User: How can a binder grip a small protein rich in charged and polar groups, when every group it buries must give up hydrogen bonds to water? The target is a HicA family addiction module toxin, and the binder is a nanobody, numbered sequentially along its chain.

Target: MPVSGKEFCRVLSQNGWYLARVSGSHHIYKHEDLNKIATIPIHGSRDLRYGTYKKLLKDTGLTEDDF

Starting nanobody: QVQLVESGGGSVQAGGSLRLSCAASGNTSSLIAMGWFRQGPGKEREGVASIITILDIPYYTDSVKGRFTISQDNAKNTIYLQMNSLKPEDTAMYFCAGRRNGDTPPLRPDGYAYWGRGTQVTVSS

Co-folded model of the target and the binder:
Amino acid sequence: MPVSGKEFCRVLSQNGWYLARVSGSHHIYKHEDLNKIATIPIHGSRDLRYGTYKKLLKDTGLTEDDF
Amino acid sequence: QVQLVESGGGSVQAGGSLRLSCAASGNTSSLIAMGWFRQGPGKEREGVASIITILDIPYYTDSVKGRFTISQDNAKNTIYLQMNSLKPEDTAMYFCAGRRNGDTPPLRPDGYAYWGRGTQVTVSS
């Protein structure tokens, strides 16, 4: 089930990811131990679109159980 | 440019509490994060707590989790560090720092561009 970009970022921060850069509405996260980057669109409190949410889960290795 | 001014340091006995403040002025809208760093005698500066100011997301080093709380007041461009259950090992000069973009974890000092002059915290046993 999709969550907001802000909530996704909160869960990222608990799983070894940190905010490296902000570019417009896009927040770029990096993983402290892995060479991985994730880009999270932030639009206020709006939930992520389903396709974006699924792609982010795959790219970050997070699962729905992490939310 | 951004100027950072710390306050609230002092001396307390172990188990005591202190609250640090850091007021930011200048082009503060360019900052994405602010944080607290500390340096003890003969030691390297280390991250204590930081906050992603635009999302209100905090980070803490392990040794302070559950004892310290970082917070912010956006209307005053100010961050705070509430330090409870202080230990002698917390003795250090505490610095406020701010950053725009960075390629390092949020508790690494080398990711921060703006620094205050520091405020001393001394915890006696």

Advisor: It has to replace those bonds while fitting the target's shape. All structures and binding outcomes here are model predictions, not measurements. Each design is compared with the incumbent, the best so far, which is initially the starting nanobody.

User: What does Tyr59Phe do in the binder's CDR2?

Advisor: Tyr59 has no assignable contacts, because the model cannot reliably place the starting nanobody on the target. Removing its hydroxyl is predicted to be deleterious. The variant's placement is also uncertain, so the cause is unclear.

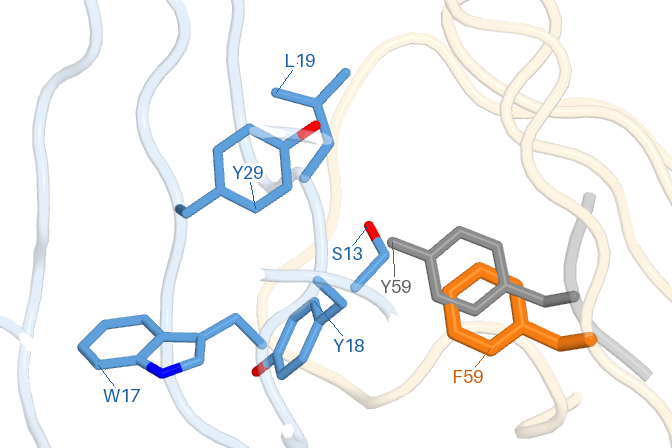
Tyr59Phe, with the old side chain gray, the new one orange, and target residues including Tyr18, Leu19 and Tyr29 blue. In every panel, a dashed line is a polar contact in that particular model; some don't hold up in repeat predictions, and the text doesn't count them.

User: What about Asn101Tyr with Pro105Lys, in CDR3?

Advisor: Neither original residue has a known partner. Computed binding goes down, with no dependable docking and no way to separate the two substitutions.

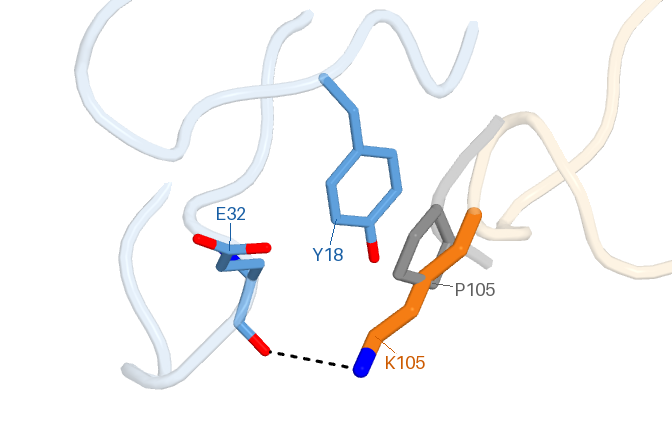
Pro105Lys with target Tyr18 and Glu32.

User: And Tyr59His with Arg99Phe?

Advisor: These CDR2 and CDR3 positions likewise lack defined contacts. The pair is predicted to be neutral and the complex stays unresolved, so the starting nanobody is kept.

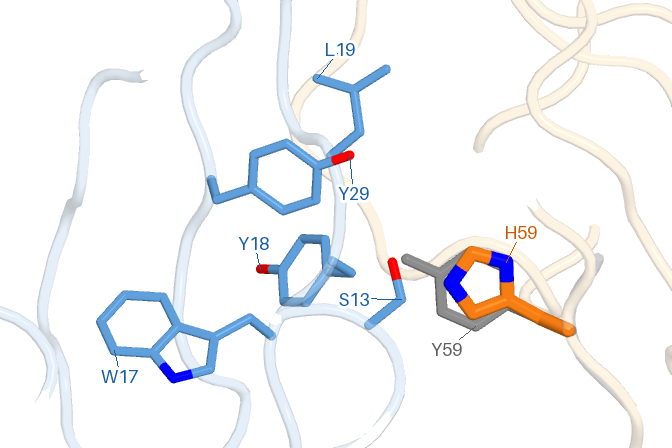
Tyr59His with target Tyr18, Leu19 and Tyr29.

User: How does Pro106Tyr fare in CDR3?

Advisor: What Pro106 touches is unknown at this stage. The aromatic replacement underperforms in silico, without a trustworthy structure to explain why.

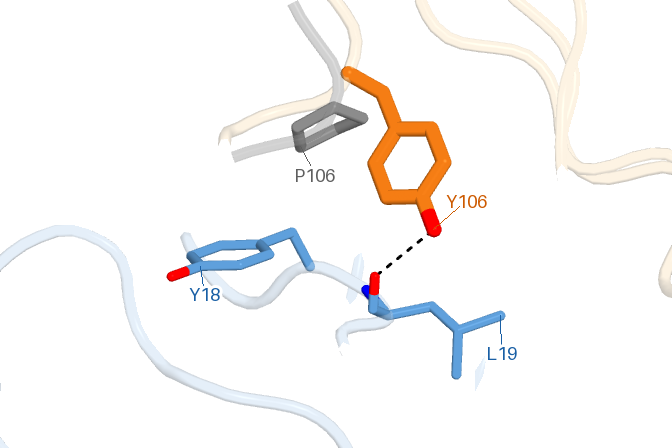
Pro106Tyr with target Tyr18 and Leu19.

User: And Pro106Lys?

Advisor: Replacing the same unplaced proline, lysine is predicted to bind worse. No interface emerges, though losing proline's backbone restraint could matter in both designs.

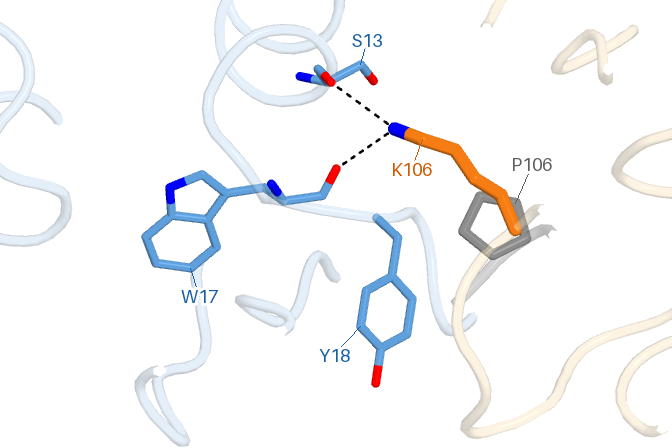
Pro106Lys with target Ser13, Trp17 and Tyr18.

User: What happens with Asp103Phe, also in CDR3?

Advisor: Asp103 has no established partner. The modelled interaction gets weaker, and docking remains ambiguous. Removing an acid might be unhelpful against this basic target.

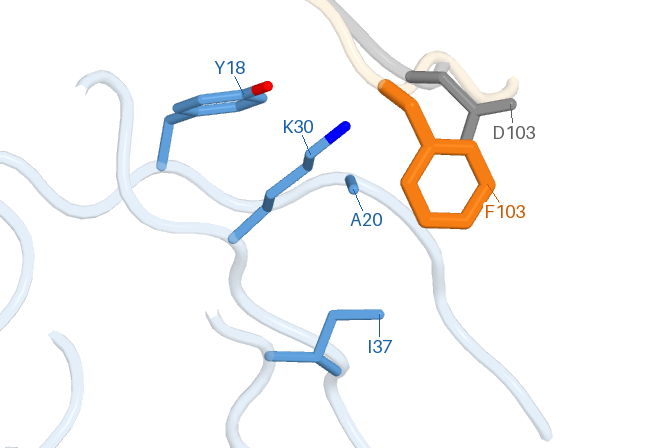
Asp103Phe with target Tyr18, Ala20 and Lys30.

User: Suppose Ile57Met in CDR2 accompanies Asp103Tyr?

Advisor: Neither starting residue can be located against the target. Together the substitutions are predicted to be deleterious. The complex is still undefined, and either could be responsible.

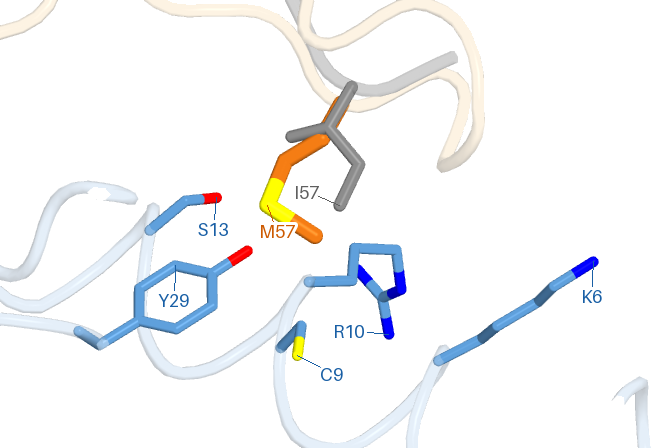
Ile57Met with target Cys9, Arg10 and Ser13.

User: What about Asn101Asp?

Advisor: Asn101's surroundings are uncertain, and computed binding is essentially unchanged. Adding a negative charge here does not settle the docking, so the starting nanobody remains the incumbent.

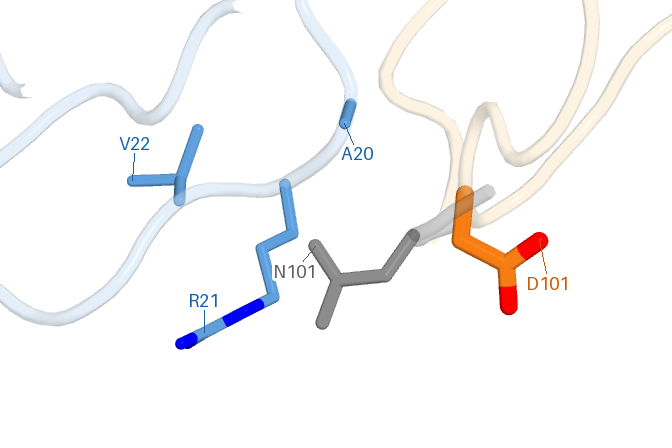
Asn101Asp with target Ala20, Arg21 and Val22.

User: And Ile54Asp in CDR2?

Advisor: Ile54 has no identifiable contact. This design is predicted to bind better and becomes the incumbent. A credible complex now appears, with Asp54 hydrogen bonding to His27 on a target strand. Isoleucine's side chain cannot make that bond, which may help fix the nanobody's orientation.

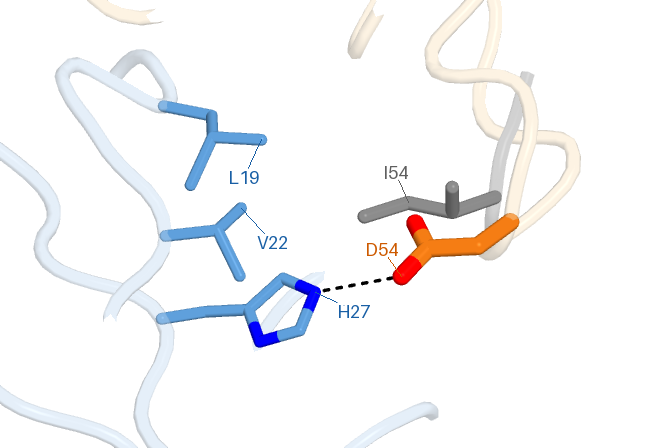
Ile54Asp with target Leu19, Val22 and His27.

User: On that background, what do Ile57Arg and Asn101Tyr do?

Advisor: Ile57 rests against the target's helix at Cys9 and Arg10, while Asn101 lies against target Arg21 and hydrogen bonds to the Val22 backbone. Computed binding drops sharply, and the defined docking disappears. Arginine could repel target Arg10, and tyrosine could disrupt the backbone bond, but their effects are not separated.

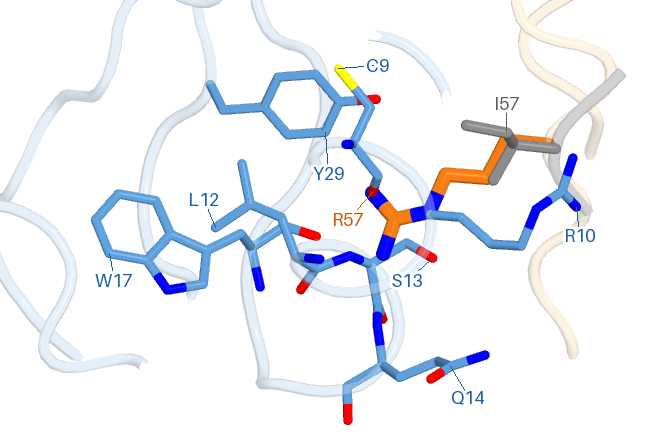
Ile57Arg laid onto the earlier design's pose, with target Cys9, Arg10 and Ser13.

User: How about Arg99Gln with Pro105Asn?

Advisor: Arg99 hydrogen bonds to the target backbone at Leu19 and Ala20, and Pro105 sits against target Tyr18. The pair is predicted to be strongly deleterious, leaving no reliable placement. Glutamine's shorter reach, the loss of proline's rigid ring, or both may be responsible.

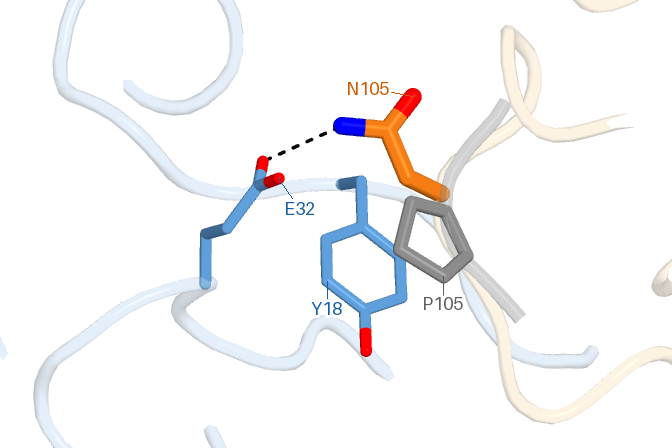
Pro105Asn with target Tyr18 and Glu32.

User: What does Thr104Lys do in CDR3?

Advisor: Thr104 only grazes target Tyr18 and Leu19. The substitution is predicted to be neutral and is not kept. Lysine just brushes Tyr18, suggesting a peripheral position. Elsewhere, Asp54 nestles against target His27, while Arg99 loses its backbone bonds and Asn101 its contact with target Arg21, so those interactions may be dispensable or offset.

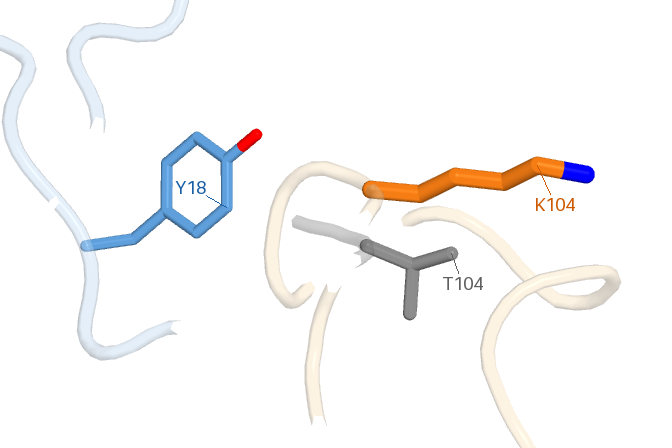
Thr104Lys with target Tyr18.

User: And Gly102Ser, in the same loop?

Advisor: Gly102 makes a backbone-to-backbone hydrogen bond with target Ala20. The modelled interaction gets much stronger, making this the incumbent. Ser102 keeps that bond. The backbones of binder Leu55 and Asp103 gain hydrogen bonds to target Lys6 and Tyr18, respectively, while Arg99 loses its bond to Ala20. Serine is less flexible than glycine, so it may hold the loop in a shape suited to the target's strand.

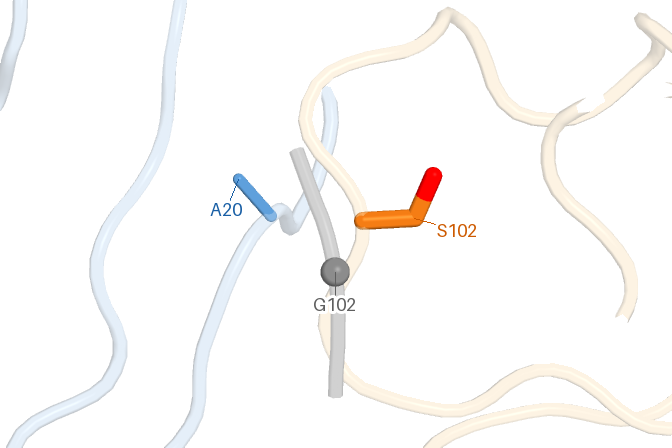
Gly102Ser with target Ala20.

User: What about Ile57Met on its own?

Advisor: Ile57 still leans on target Cys9 and Arg10. Methionine is predicted to bind far worse, and the model can no longer place the nanobody. Hydrophobicity alone seems insufficient: isoleucine's compact, branched shape probably fits the helix better than a long, flexible chain, consistent with the arginine design too.

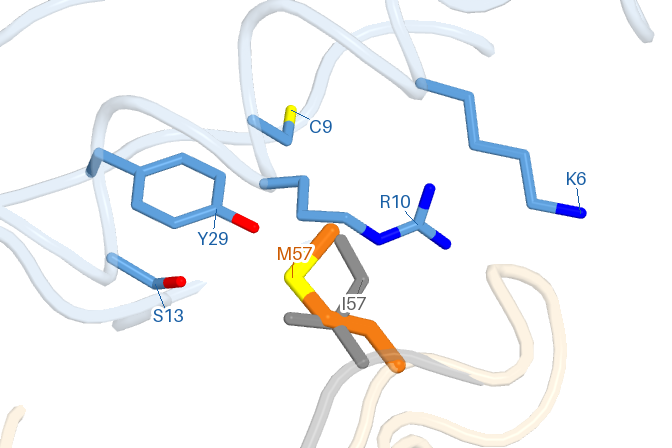
Ile57Met with target Cys9, Arg10 and Ser13.

User: And Ile52Val in CDR2 with Arg100Glu in CDR3?

Advisor: Ile52 contacts target Leu19, whereas Arg100 has no persistent partner. The pair outperforms in silico and is carried forward. Val52 still meets Leu19, Glu100 finds no stable contact, and Leu55 loses its hydrogen bond to target Lys6. These contacts do not explain the gain. A snugger fit or better overall charge complementarity is possible, but neither substitution can be credited alone.

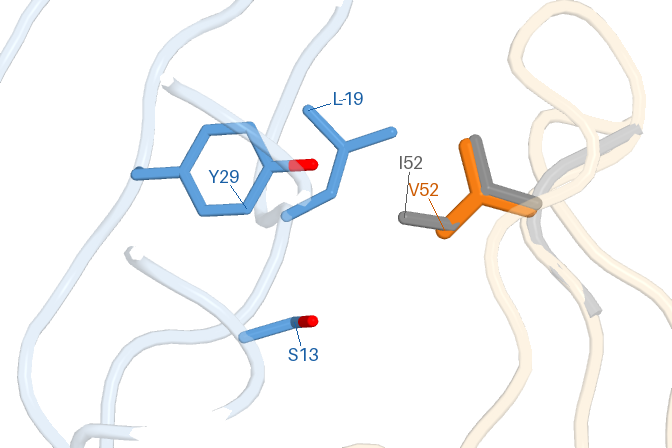
Ile52Val with target Ser13, Leu19 and Tyr29.

User: What follows from Val52Pro?

Advisor: Val52 sits against target Leu19. With proline, computed binding stays about level, so valine is retained. Proline preserves that contact, suggesting that various compact nonpolar residues fit. Asp103 gains a salt bridge to target Arg21 while Leu55 loses contact with target Lys6, changes that may cancel.

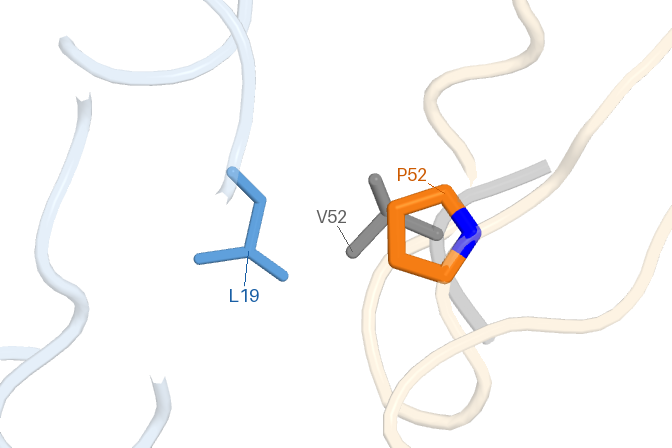
Val52Pro with target Leu19.

User: And Pro106Arg?

Advisor: Pro106 lies against target Tyr18. Arginine is predicted to be beneficial and joins the incumbent. It keeps the Tyr18 contact and hydrogen bonds to the target backbone at Ser13 and Trp17. Its branched guanidinium may bridge carbonyls in a way lysine and tyrosine cannot, although those were tried before a defined interface existed.

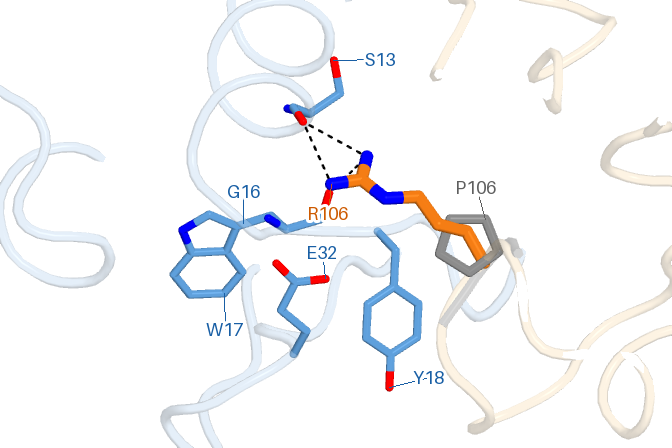
Pro106Arg with target Ser13, Trp17 and Tyr18.

User: Which design is best overall?

Advisor: The one combining Ile52Val, Ile54Asp, Arg100Glu, Gly102Ser and Pro106Arg. It has a confidently modelled interface and is predicted to bind far better than the start.

Final nanobody: QVQLVESGGGSVQAGGSLRLSCAASGNTSSLIAMGWFRQGPGKEREGVASIVTDLDIPYYTDSVKGRFTISQDNAKNTIYLQMNSLKPEDTAMYFCAGRENSDTPRLRPDGYAYWGRGTQVTVSS

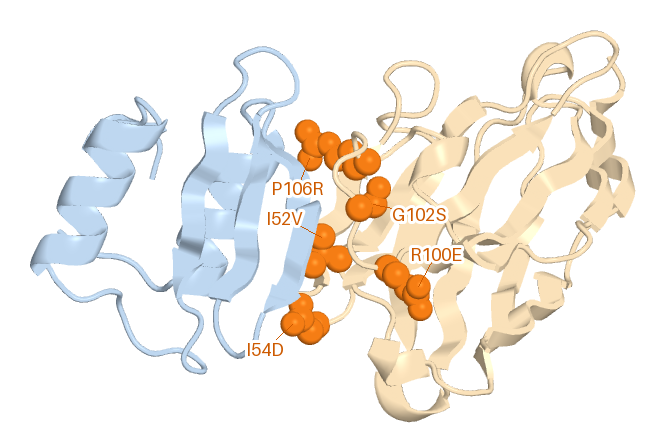
The final complex, with the target pale blue, the binder pale orange, and side chains that differ from the start as orange spheres.

User: What does this target want from a binder?

Advisor: The predictions favor hydrogen bonds along the target's exposed backbone, supported by close nonpolar contacts. In CDR3, Ser102 pairs backbones with target Ala20, while Arg99, Asn101 and Arg106 bond to the backbone at Leu19, Val22, and Ser13 and Trp17, respectively. Asp103 bonds to target Tyr18 through its own backbone and forms a salt bridge with Lys30. Pro105 and Arg106 cover Tyr18.

In CDR2, the predictions favor aspartate at 54 for target His27, a compact nonpolar residue at 52 for Leu19, and isoleucine at 57 against the helix. Leu55 meets target Lys6, Cys9, His27 and Ile42, while Ile32 in CDR1 covers target Leu19 and Val22.

They argue against long, flexible side chains at 57 and against changing Arg99 and Pro105 together. More tentatively, they disfavor aromatic residues at 101 and 103, where the best design uses small polar side chains.